A helical minibinder against a STAS/SEC14 domain-containing protein

The starting design is a 73-residue minibinder that lays two helices and their connecting loop against a mostly helical face of its target, a STAS/SEC14 domain-containing protein from Mycobacteroides abscessus. All the structures and binding changes described here are computed, and none has been measured.

Target sequence: MIDGIAIDCGWLIELEDADYDELLAAFELVKRMLEADVRLLIDHEGHIIGEYSKYMTDMKHGKALLKKLLASCTSYVSGTPSGTCKAGLDADAFDPSDRPYIAVAQNGNGIYITHEEKHLTQARCAKVAKHCNVTIASTADIPALLTK

Starting binder: GSRRDAFRFLIRLLYLLPKTNMSDDDYEIIFDLILNGDPAELPELYEELQGMSPSERIAALKERGARLNRGSQ

Predicted structure:
Amino acid sequence: MIDGIAIDCGWLIELEDADYDELLAAFELVKRMLEADVRLLIDHEGHIIGEYSKYMTDMKHGKALLKKLLASCTSYVSGTPSGTCKAGLDADAFDPSDRPYIAVAQNGNGIYITHEEKHLTQARCAKVAKHCNVTIASTADIPALLTK
Amino acid sequence: GSRRDAFRFLIRLLYLLPKTNMSDDDYEIIFDLILNGDPAELPELYEELQGMSPSERIAALKERGARLNRGSQ
Repeated sequence: MIDGIAIDCGWLIELEDADYDELLAAFELVKRMLEADVRLLIDHEGHIIGEYSKYMTDMKHGKALLKKLLASCTSYVSGTPSGTCKAGLDADAFDPSDRPYIAVAQNGNGIYITHEEKHLTQARCAKVAKHCNVTIASTADIPALLTK
Repeated sequence: GSRRDAFRFLIRLLYLLPKTNMSDDDYEIIFDLILNGDPAELPELYEELQGMSPSERIAALKERGARLNRGSQ
């Protein structure tokens, strides 16, 4: 059972061009999070909120979803990965700007959702799962992760 | 069942709405109705909307959403 979800900023931005099935899946995710108290994970250090704020004007669907989660369904946790997780991210040259999402997922007993293809490769997902105990998922994977 | 069908229908209406003709505030009102409205009332709303034109549906959704917000005060 997961307690939270770290949501990649790009995932929210891409909702503006989503087809119906993708938009439906996003609404179902937020509805299930609210119903099950699965929380949006934000780092205390402010990196994630800073990124959301930078791109807020590029969103309409994503802004509405984000505002709802921030108002009702958010946990603030450390954006600092464990030493083992950090070493694994360093070894994989994991993008520094995206590491706060992995860290809050680790520290909040959560997952990281993204559409970024470089993060969704089998090799990267396996390394992050092994070193950080964090699942990286796409929208298609979310229904199975929340039904448990 | 009918609640899931109503939810899917309302998301489809939101997806098809002319984005340039709806203010952010109106969008958020309808958005909140879909996410925070009583799920048991969604099938009634769904049936109400079936007989309406697109412009009538937008107006009804905004009215129902506004009613929800007033009822929460």

The binder's first helix sets Phe7, Ile11, Leu14 and Tyr15 against a hydrophobic strip formed by the target's Tyr20, Leu23, Leu24 and Phe27. From the second helix, Phe31, Ile34 and Leu35 also close around target Phe27, while the binder's Tyr27 rests against target Lys60, His61 and Ala64. Lysines line that edge of the site, and the binder's Asp24, Glu28 and Asn36 meet target Lys63, Lys67 and Lys68 respectively. Each step mutates the baseline, meaning the best design so far, and is compared with it.

We begin with Phe7→Asn/Tyr27→Asn, and predicted affinity falls sharply. Phe7 normally lies across target Leu24, Phe27, Glu28 and Lys31, and the binder's Tyr27 both covers target His61 and hydrogen bonds to it. The mutant cannot be placed reliably on the target. Small polar amides presumably cannot replace the surface of these rings, though the two losses can't be separated.

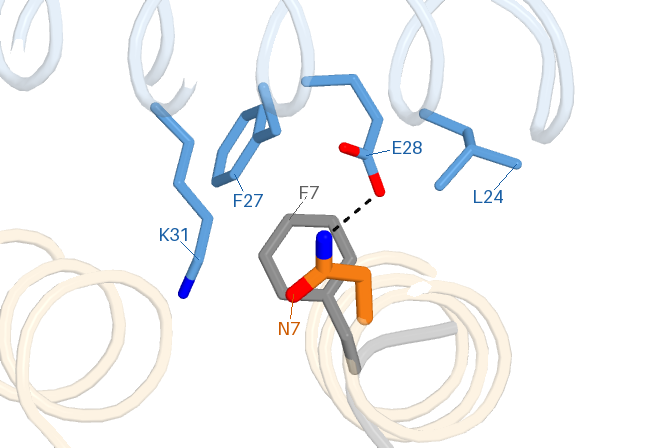
Phe7→Asn beside target Leu24, Phe27, Glu28 and Lys31, with the old side chain gray, the new one orange and target residues blue. Dashes in these pictures mark polar contacts in a single prediction; the text goes by what most predictions agree on, which may be fewer bonds.

Ile11→Val/Arg12→Leu/Asn36→Asp is predicted to enhance affinity. Val11 keeps isoleucine's contacts with target Tyr20, Leu23, Leu24 and Phe27, and Leu12 takes over from arginine against Tyr20. Asp36 turns a hydrogen bond with target Lys68 into a salt bridge, and the binder's Leu35 now reaches target Val30. Better charge pairing and a more hydrophobic neighbor for Tyr20 are both plausible contributors. All three mutations enter the baseline.

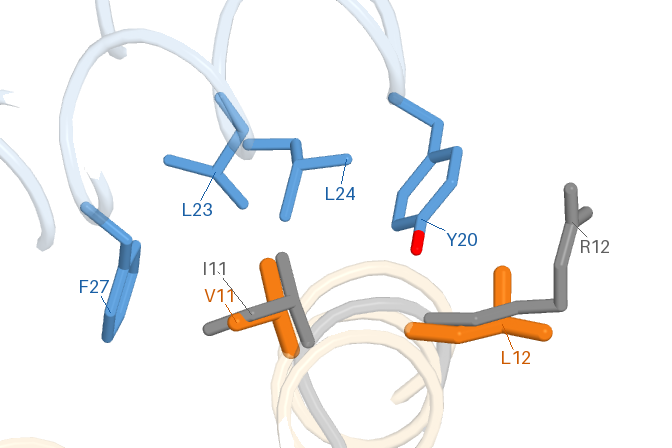
Ile11→Val and Arg12→Leu with target Tyr20, Leu23, Leu24 and Phe27.

Arg8→Val/Asp24→Ala/Leu35→Asn probably impairs binding severely. In the baseline, Arg8 touches target Leu24 and makes a backbone hydrogen bond with Tyr20, Asp24 pairs with target Lys60 and Lys63, and Leu35 sits against target Phe27, Val30 and Lys31. No dependable complex emerges for the mutant. Removing an acid from the lysine edge and making a hydrophobic contact polar could each be costly.

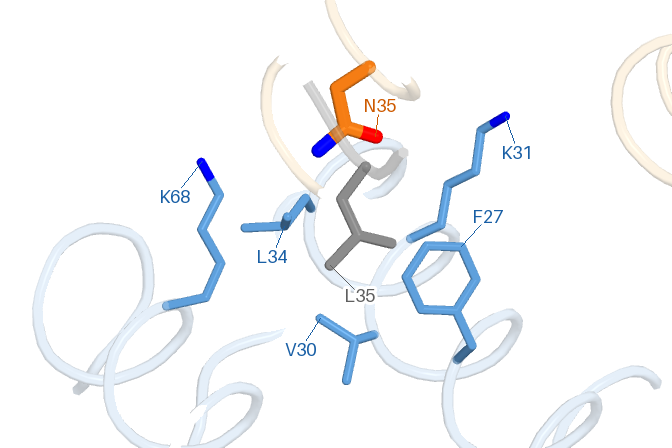
Leu35→Asn among target Phe27, Val30, Lys31, Leu34 and Lys68.

In this binder, Phe31→Met boosts predicted binding. Methionine meets the same target residues as the ring did, Phe27, Ala64, Leu65 and Lys68, while the binder's Leu35 slips away from target Val30. The contacts alone don't explain the gain, but a flexible hydrophobic chain may fit this space more comfortably than a rigid ring. Met31 is carried forward.

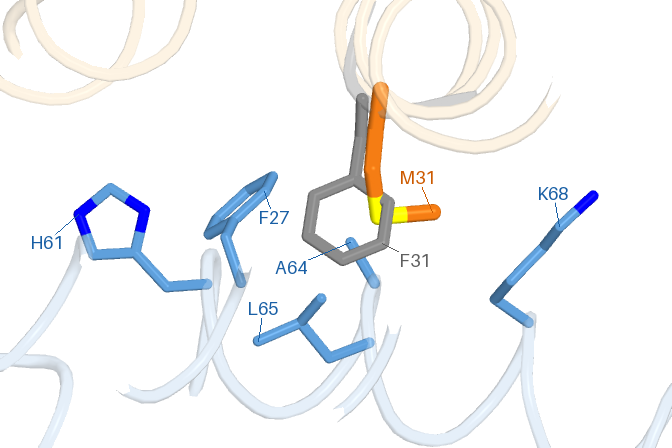
Phe31→Met surrounded by target Phe27, His61, Ala64, Leu65 and Lys68.

With Phe7→Gln/Asp32→Gln/Leu35→Phe, modelled affinity drops a long way. Gln7 retains only target Lys31 of the ring's former partners, and Gln32 gives up the salt bridge that Asp32 makes to target Lys68 in the baseline. Phe35 actually reaches further than leucine, adding target Val30, Leu34, Leu65 and Lys68, but the binder's salt bridges to target Lys63 and Lys67 disappear. Extra contact at one spot apparently cannot pay for losses across both helices.

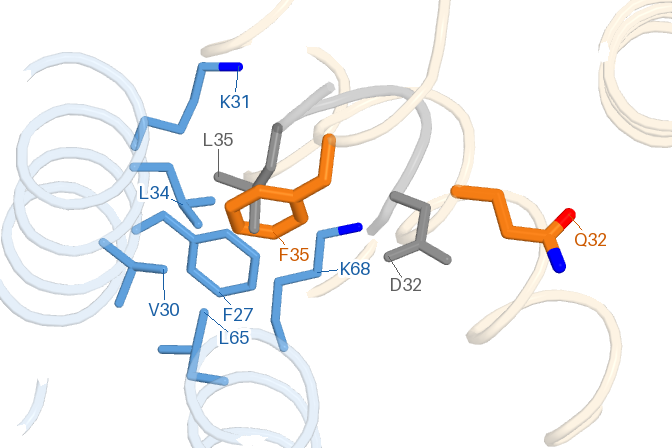
Leu35→Phe and Asp32→Gln near target Phe27, Val30, Lys31, Leu34, Leu65 and Lys68.

Tyr15→Phe/Ile34→Trp comes out as strongly affinity-reducing in the prediction. Tyr15 had lain against target Asp19, Tyr20 and Leu23, and Ile34 against target Phe27, and the mutant's position on the target is now uncertain. Losing a hydroxyl is the smaller chemical change, so I suspect the bulky tryptophan, which may not fit beside Phe27.

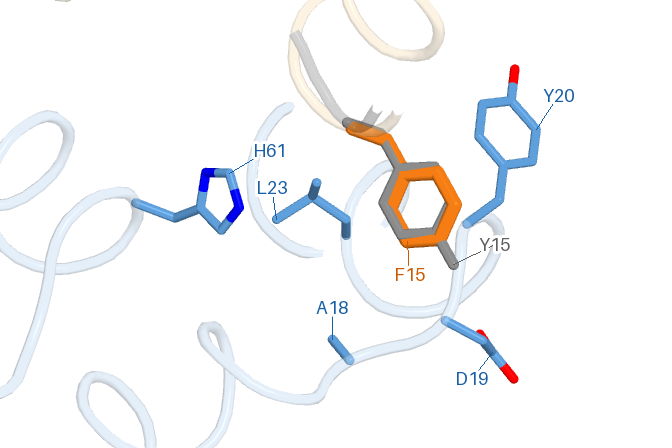
Tyr15→Phe next to target Ala18, Asp19, Tyr20, Leu23 and His61.

Phe7→Leu/Leu12→Lys is expected to weaken binding greatly. Leu7 touches only target Glu28, having lost Leu24, Phe27 and Lys31, whereas Lys12 still leans on target Tyr20. Further off, the binder's Leu35 leaves target Phe27 and Met22 loses its backbone hydrogen bond with target Lys60. Position 7 seems to need the breadth of a ring as well as hydrophobicity, although the lysine may share the blame.

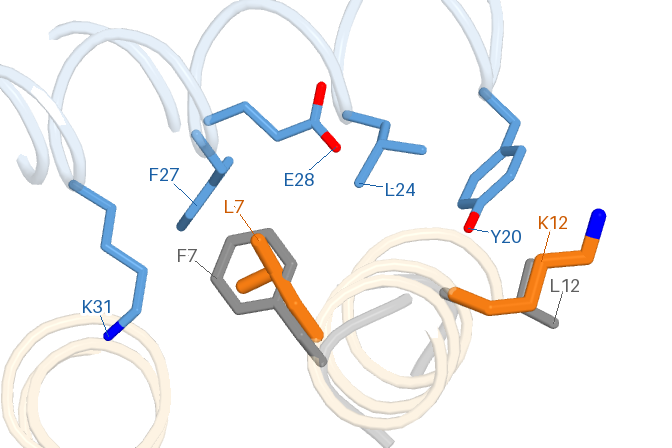
Phe7→Leu and Leu12→Lys with target Tyr20, Leu24, Phe27, Glu28 and Lys31.

Lys19→Gln/Tyr27→Asn/Asp32→Gln cuts predicted binding heavily. It removes the charges behind the baseline's salt bridges from Lys19 to target Glu16 and from Asp32 to target Lys68, along with the ring that covers target Lys60, His61 and Ala64. The model finds no convincing way to dock the result. The same happened the last time Asn27 appeared, which points toward the tyrosine without isolating it.

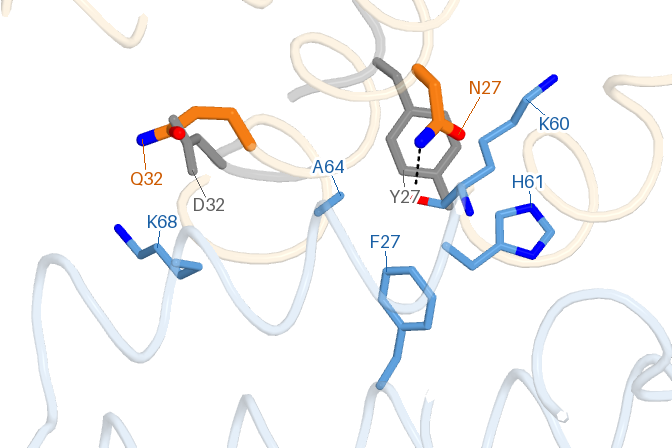
Tyr27→Asn and Asp32→Gln facing target Phe27, Lys60, His61, Ala64 and Lys68.

For Arg3→Phe/Asp32→Asn, predicted affinity improves. Arg3 had no lasting partner, while Phe3 settles against target Lys31, whose long aliphatic stem can suit an aromatic ring. Asn32 holds target Lys68 by a hydrogen bond in place of the salt bridge, so a charge here appears dispensable, perhaps because the binder's Asp36 already supplies one. Leu35 also regains target Val30 and adds a backbone hydrogen bond with Lys31. Both mutations join the baseline.

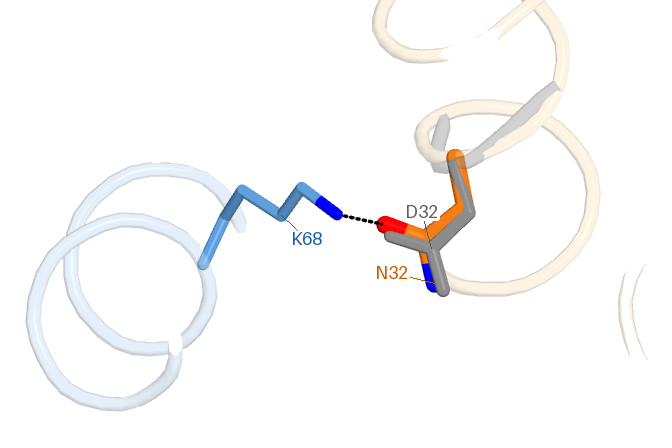
Asp32→Asn beside target Lys68.

Phe3→Glu/Leu35→Gln is computed to be strongly affinity-reducing. Glu3 forms no stable contact, even though its charge complements target Lys31, where the ring had rested. Gln35 stays against target Val30 and Lys31 and hydrogen bonds to the backbone of Phe27 and Lys31, but gives up leucine's hydrophobic contact with Phe27. This end of the site seems to prefer nonpolar cover to new polar bonds.

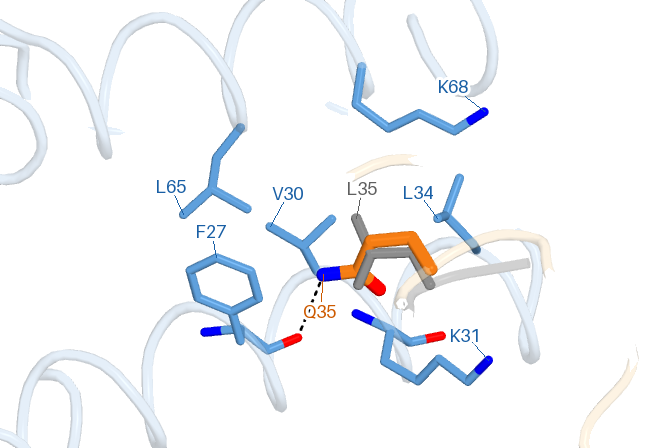
Leu35→Gln with target Phe27, Val30, Lys31, Leu34, Leu65 and Lys68.

Leu14→Ala/Ile34→Leu probably does serious harm to binding. Both original residues touch target Phe27. Leu34 still does, but Ala14 falls short and only grazes target His61. The binder's Met22, Glu28 and Met31 also lose contacts with target Lys60, Lys67 and Lys68 respectively. A gap beside Phe27 is a likely cause, though the changed branching at position 34 could also disturb how the second helix sits.

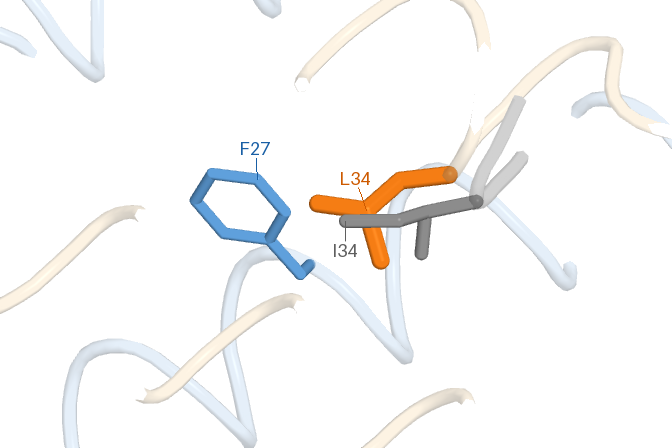
Ile34→Leu beside target Phe27.

On its own, Asn32→Ser reduces predicted binding. Asparagine hydrogen bonds to target Lys68, while serine hardly makes contact with it. The simplest reading is that serine is too short to present its oxygen to the lysine.

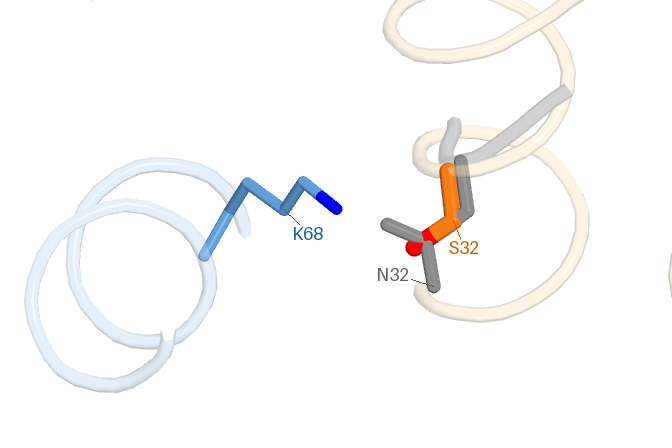
Asn32→Ser and target Lys68.

After Ser23→Trp/Met31→Leu, modelled affinity is much lower. Ser23 in the binder's loop only brushed target Lys60, and tryptophan finds no consistent partner. Leu31 keeps target Phe27 and Ala64 but loses Leu65 and Lys68, and the binder's Glu28 parts from target Lys67. Leucine may lack the reach that methionine and phenylalanine both have, although a large residue in the loop could contribute too.

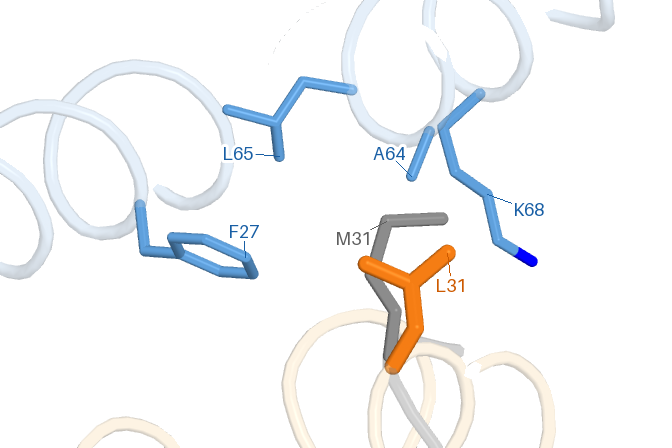
Met31→Leu among target Phe27, Ala64, Leu65 and Lys68.

Arg4→Gly/Tyr15→Phe is predicted to be roughly affinity-neutral, and the baseline stands. Arg4 paired with target Glu28 in the starting design but has no persistent partner by now, and glycine has none either. Phe15 keeps the tyrosine's contacts with target Asp19, Tyr20 and Leu23. The hydroxyl therefore looks unnecessary, which strengthens the suspicion that Trp34 caused the earlier loss.

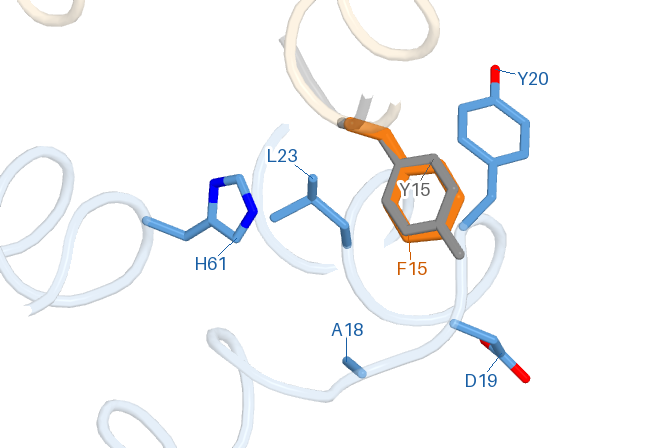
Tyr15→Phe with target Ala18, Asp19, Tyr20, Leu23 and His61.

Leu12→Ile probably impairs binding. Either side chain rests against target Tyr20, so the contacts offer no explanation. Isoleucine branches closer to the backbone, and it may meet the ring at a poorer angle or suit the helix less well.

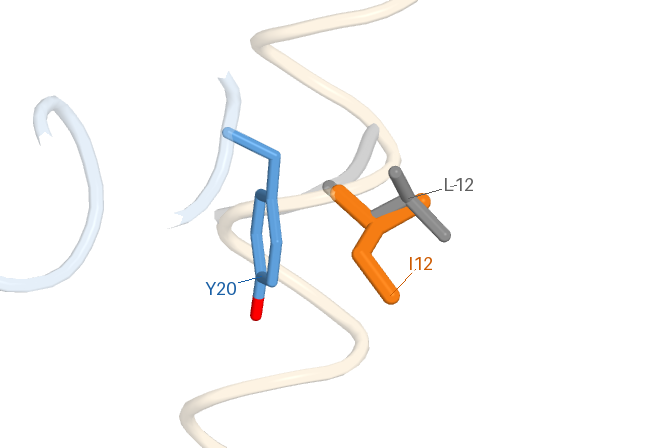
Leu12→Ile against target Tyr20.

Leu13→Val/Tyr15→His/Met22→Ile raises predicted binding. Position 13 stays out of the interface, and His15 keeps the contacts with target Asp19, Tyr20 and Leu23. Ile22 loses methionine's backbone hydrogen bond with target Lys60 and only skims that residue, but the binder's Lys19 now lies against target Lys60 and His61, and Asp24 against Lys60. The gain may come from the loop settling differently, though no single mutation can be credited. All three are kept.

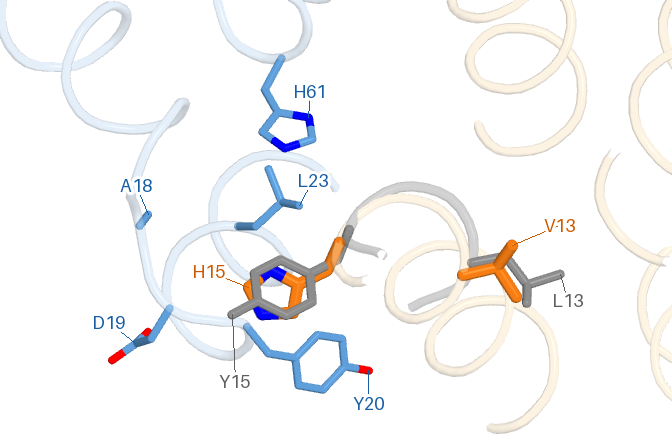
Tyr15→His and Leu13→Val, shown with target Ala18, Asp19, Tyr20, Leu23 and His61.

With Leu14→Asn/Glu28→Leu, computed affinity worsens greatly. Asn14, like alanine before it, loses target Phe27 and scarcely reaches His61. Leu28 cannot make glutamate's salt bridge to target Lys67 and has only a glancing contact with Ala64. The whole binder shifts, pulling Phe7 off target Glu28 and Lys31. Putting a polar group in the core and a hydrophobic one at the charged edge likely mismatches both.

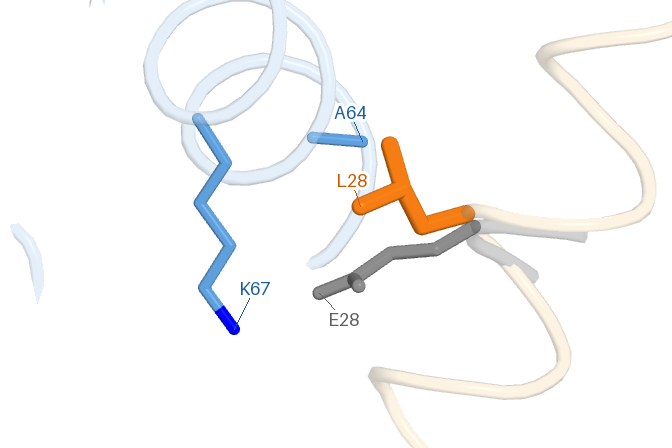
Glu28→Leu near target Ala64 and Lys67.

Phe7→Arg/Arg8→Tyr is modelled as strongly affinity-reducing. Arg7 forfeits the ring's contacts and brings a positive charge close to target Lys31. Tyr8 still touches target Leu24, but the backbone hydrogen bond with Tyr20 is gone. Lost hydrophobic cover and charge repulsion at position 7 offer a ready explanation, with the tyrosine's share unknown.

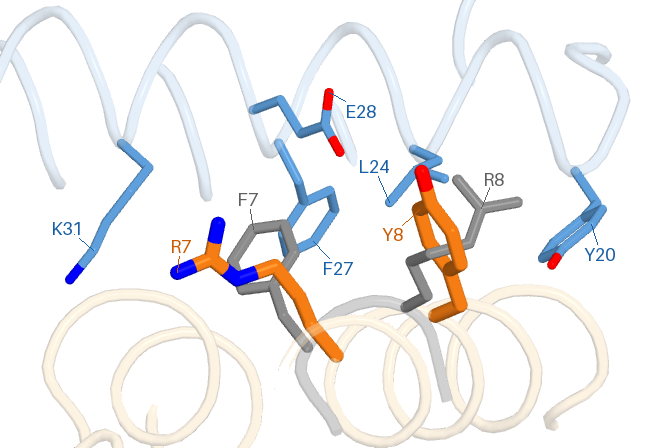
Phe7→Arg and Arg8→Tyr with target Tyr20, Leu24, Phe27, Glu28 and Lys31.

Arg8→Ala probably makes little difference to binding, and the baseline keeps its arginine. Alanine preserves both the backbone hydrogen bond with target Tyr20 and the contact with Leu24, while the binder's Arg4 recovers its salt bridge to target Glu28. The long charged part of Arg8 seems to add little.

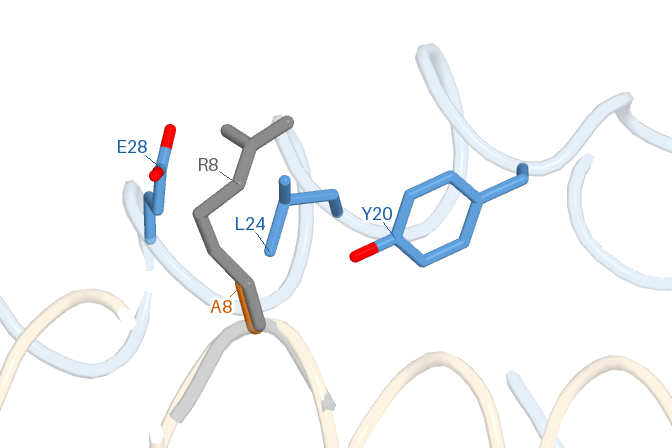
Arg8→Ala beside target Tyr20, Leu24 and Glu28.

The best design overall carries Arg3→Phe/Ile11→Val/Arg12→Leu/Leu13→Val/Tyr15→His/Met22→Ile/Phe31→Met/Asp32→Asn/Asn36→Asp. It is predicted to bind far better than the starting design, and its interface is modelled with confidence.

Final binder: GSFRDAFRFLVLVLHLLPKTNISDDDYEIIMNLILDGDPAELPELYEELQGMSPSERIAALKERGARLNRGSQ

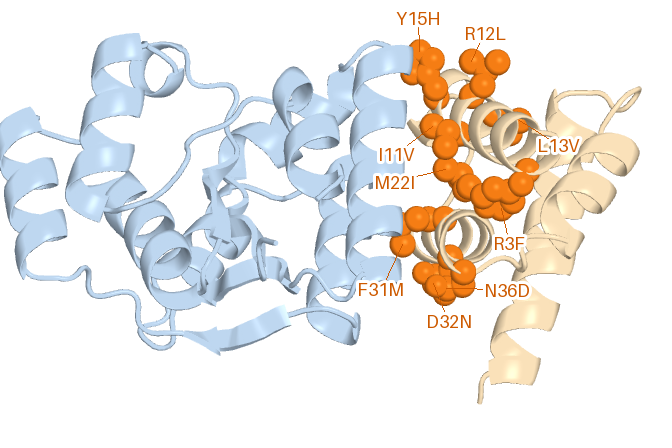
The whole final complex, with the target pale blue, the binder pale orange and the side chains that differ from the start as orange spheres.

What the predictions favor against this target is close hydrophobic cover around its Phe27, supplied by the binder's Phe7, Val11, Leu14, Met31, Ile34 and Leu35. Methionine outperforms phenylalanine at binder position 31. Every step that replaced Phe7, Leu14, Ile34 or Leu35 fared much worse, though always with other mutations present. Around this core, the favored binder has phenylalanine at 3 over target Lys31, leucine in preference to isoleucine at 12 against target Tyr20, and tyrosine at 27 over target His61. Position 15 accepts tyrosine, phenylalanine or histidine, and the arginines at 4 and 8 appear dispensable.

Along the target's Lys60, Lys67 and Lys68, the predictions favor the binder's acids at 24, 28 and 36, with asparagine at 32 reaching Lys68 where serine falls short. They argue against small or polar substitutes around target Phe27, tryptophan at binder position 34, a positive charge at 7 beside target Lys31, and stripping acids from the edge that faces the lysines.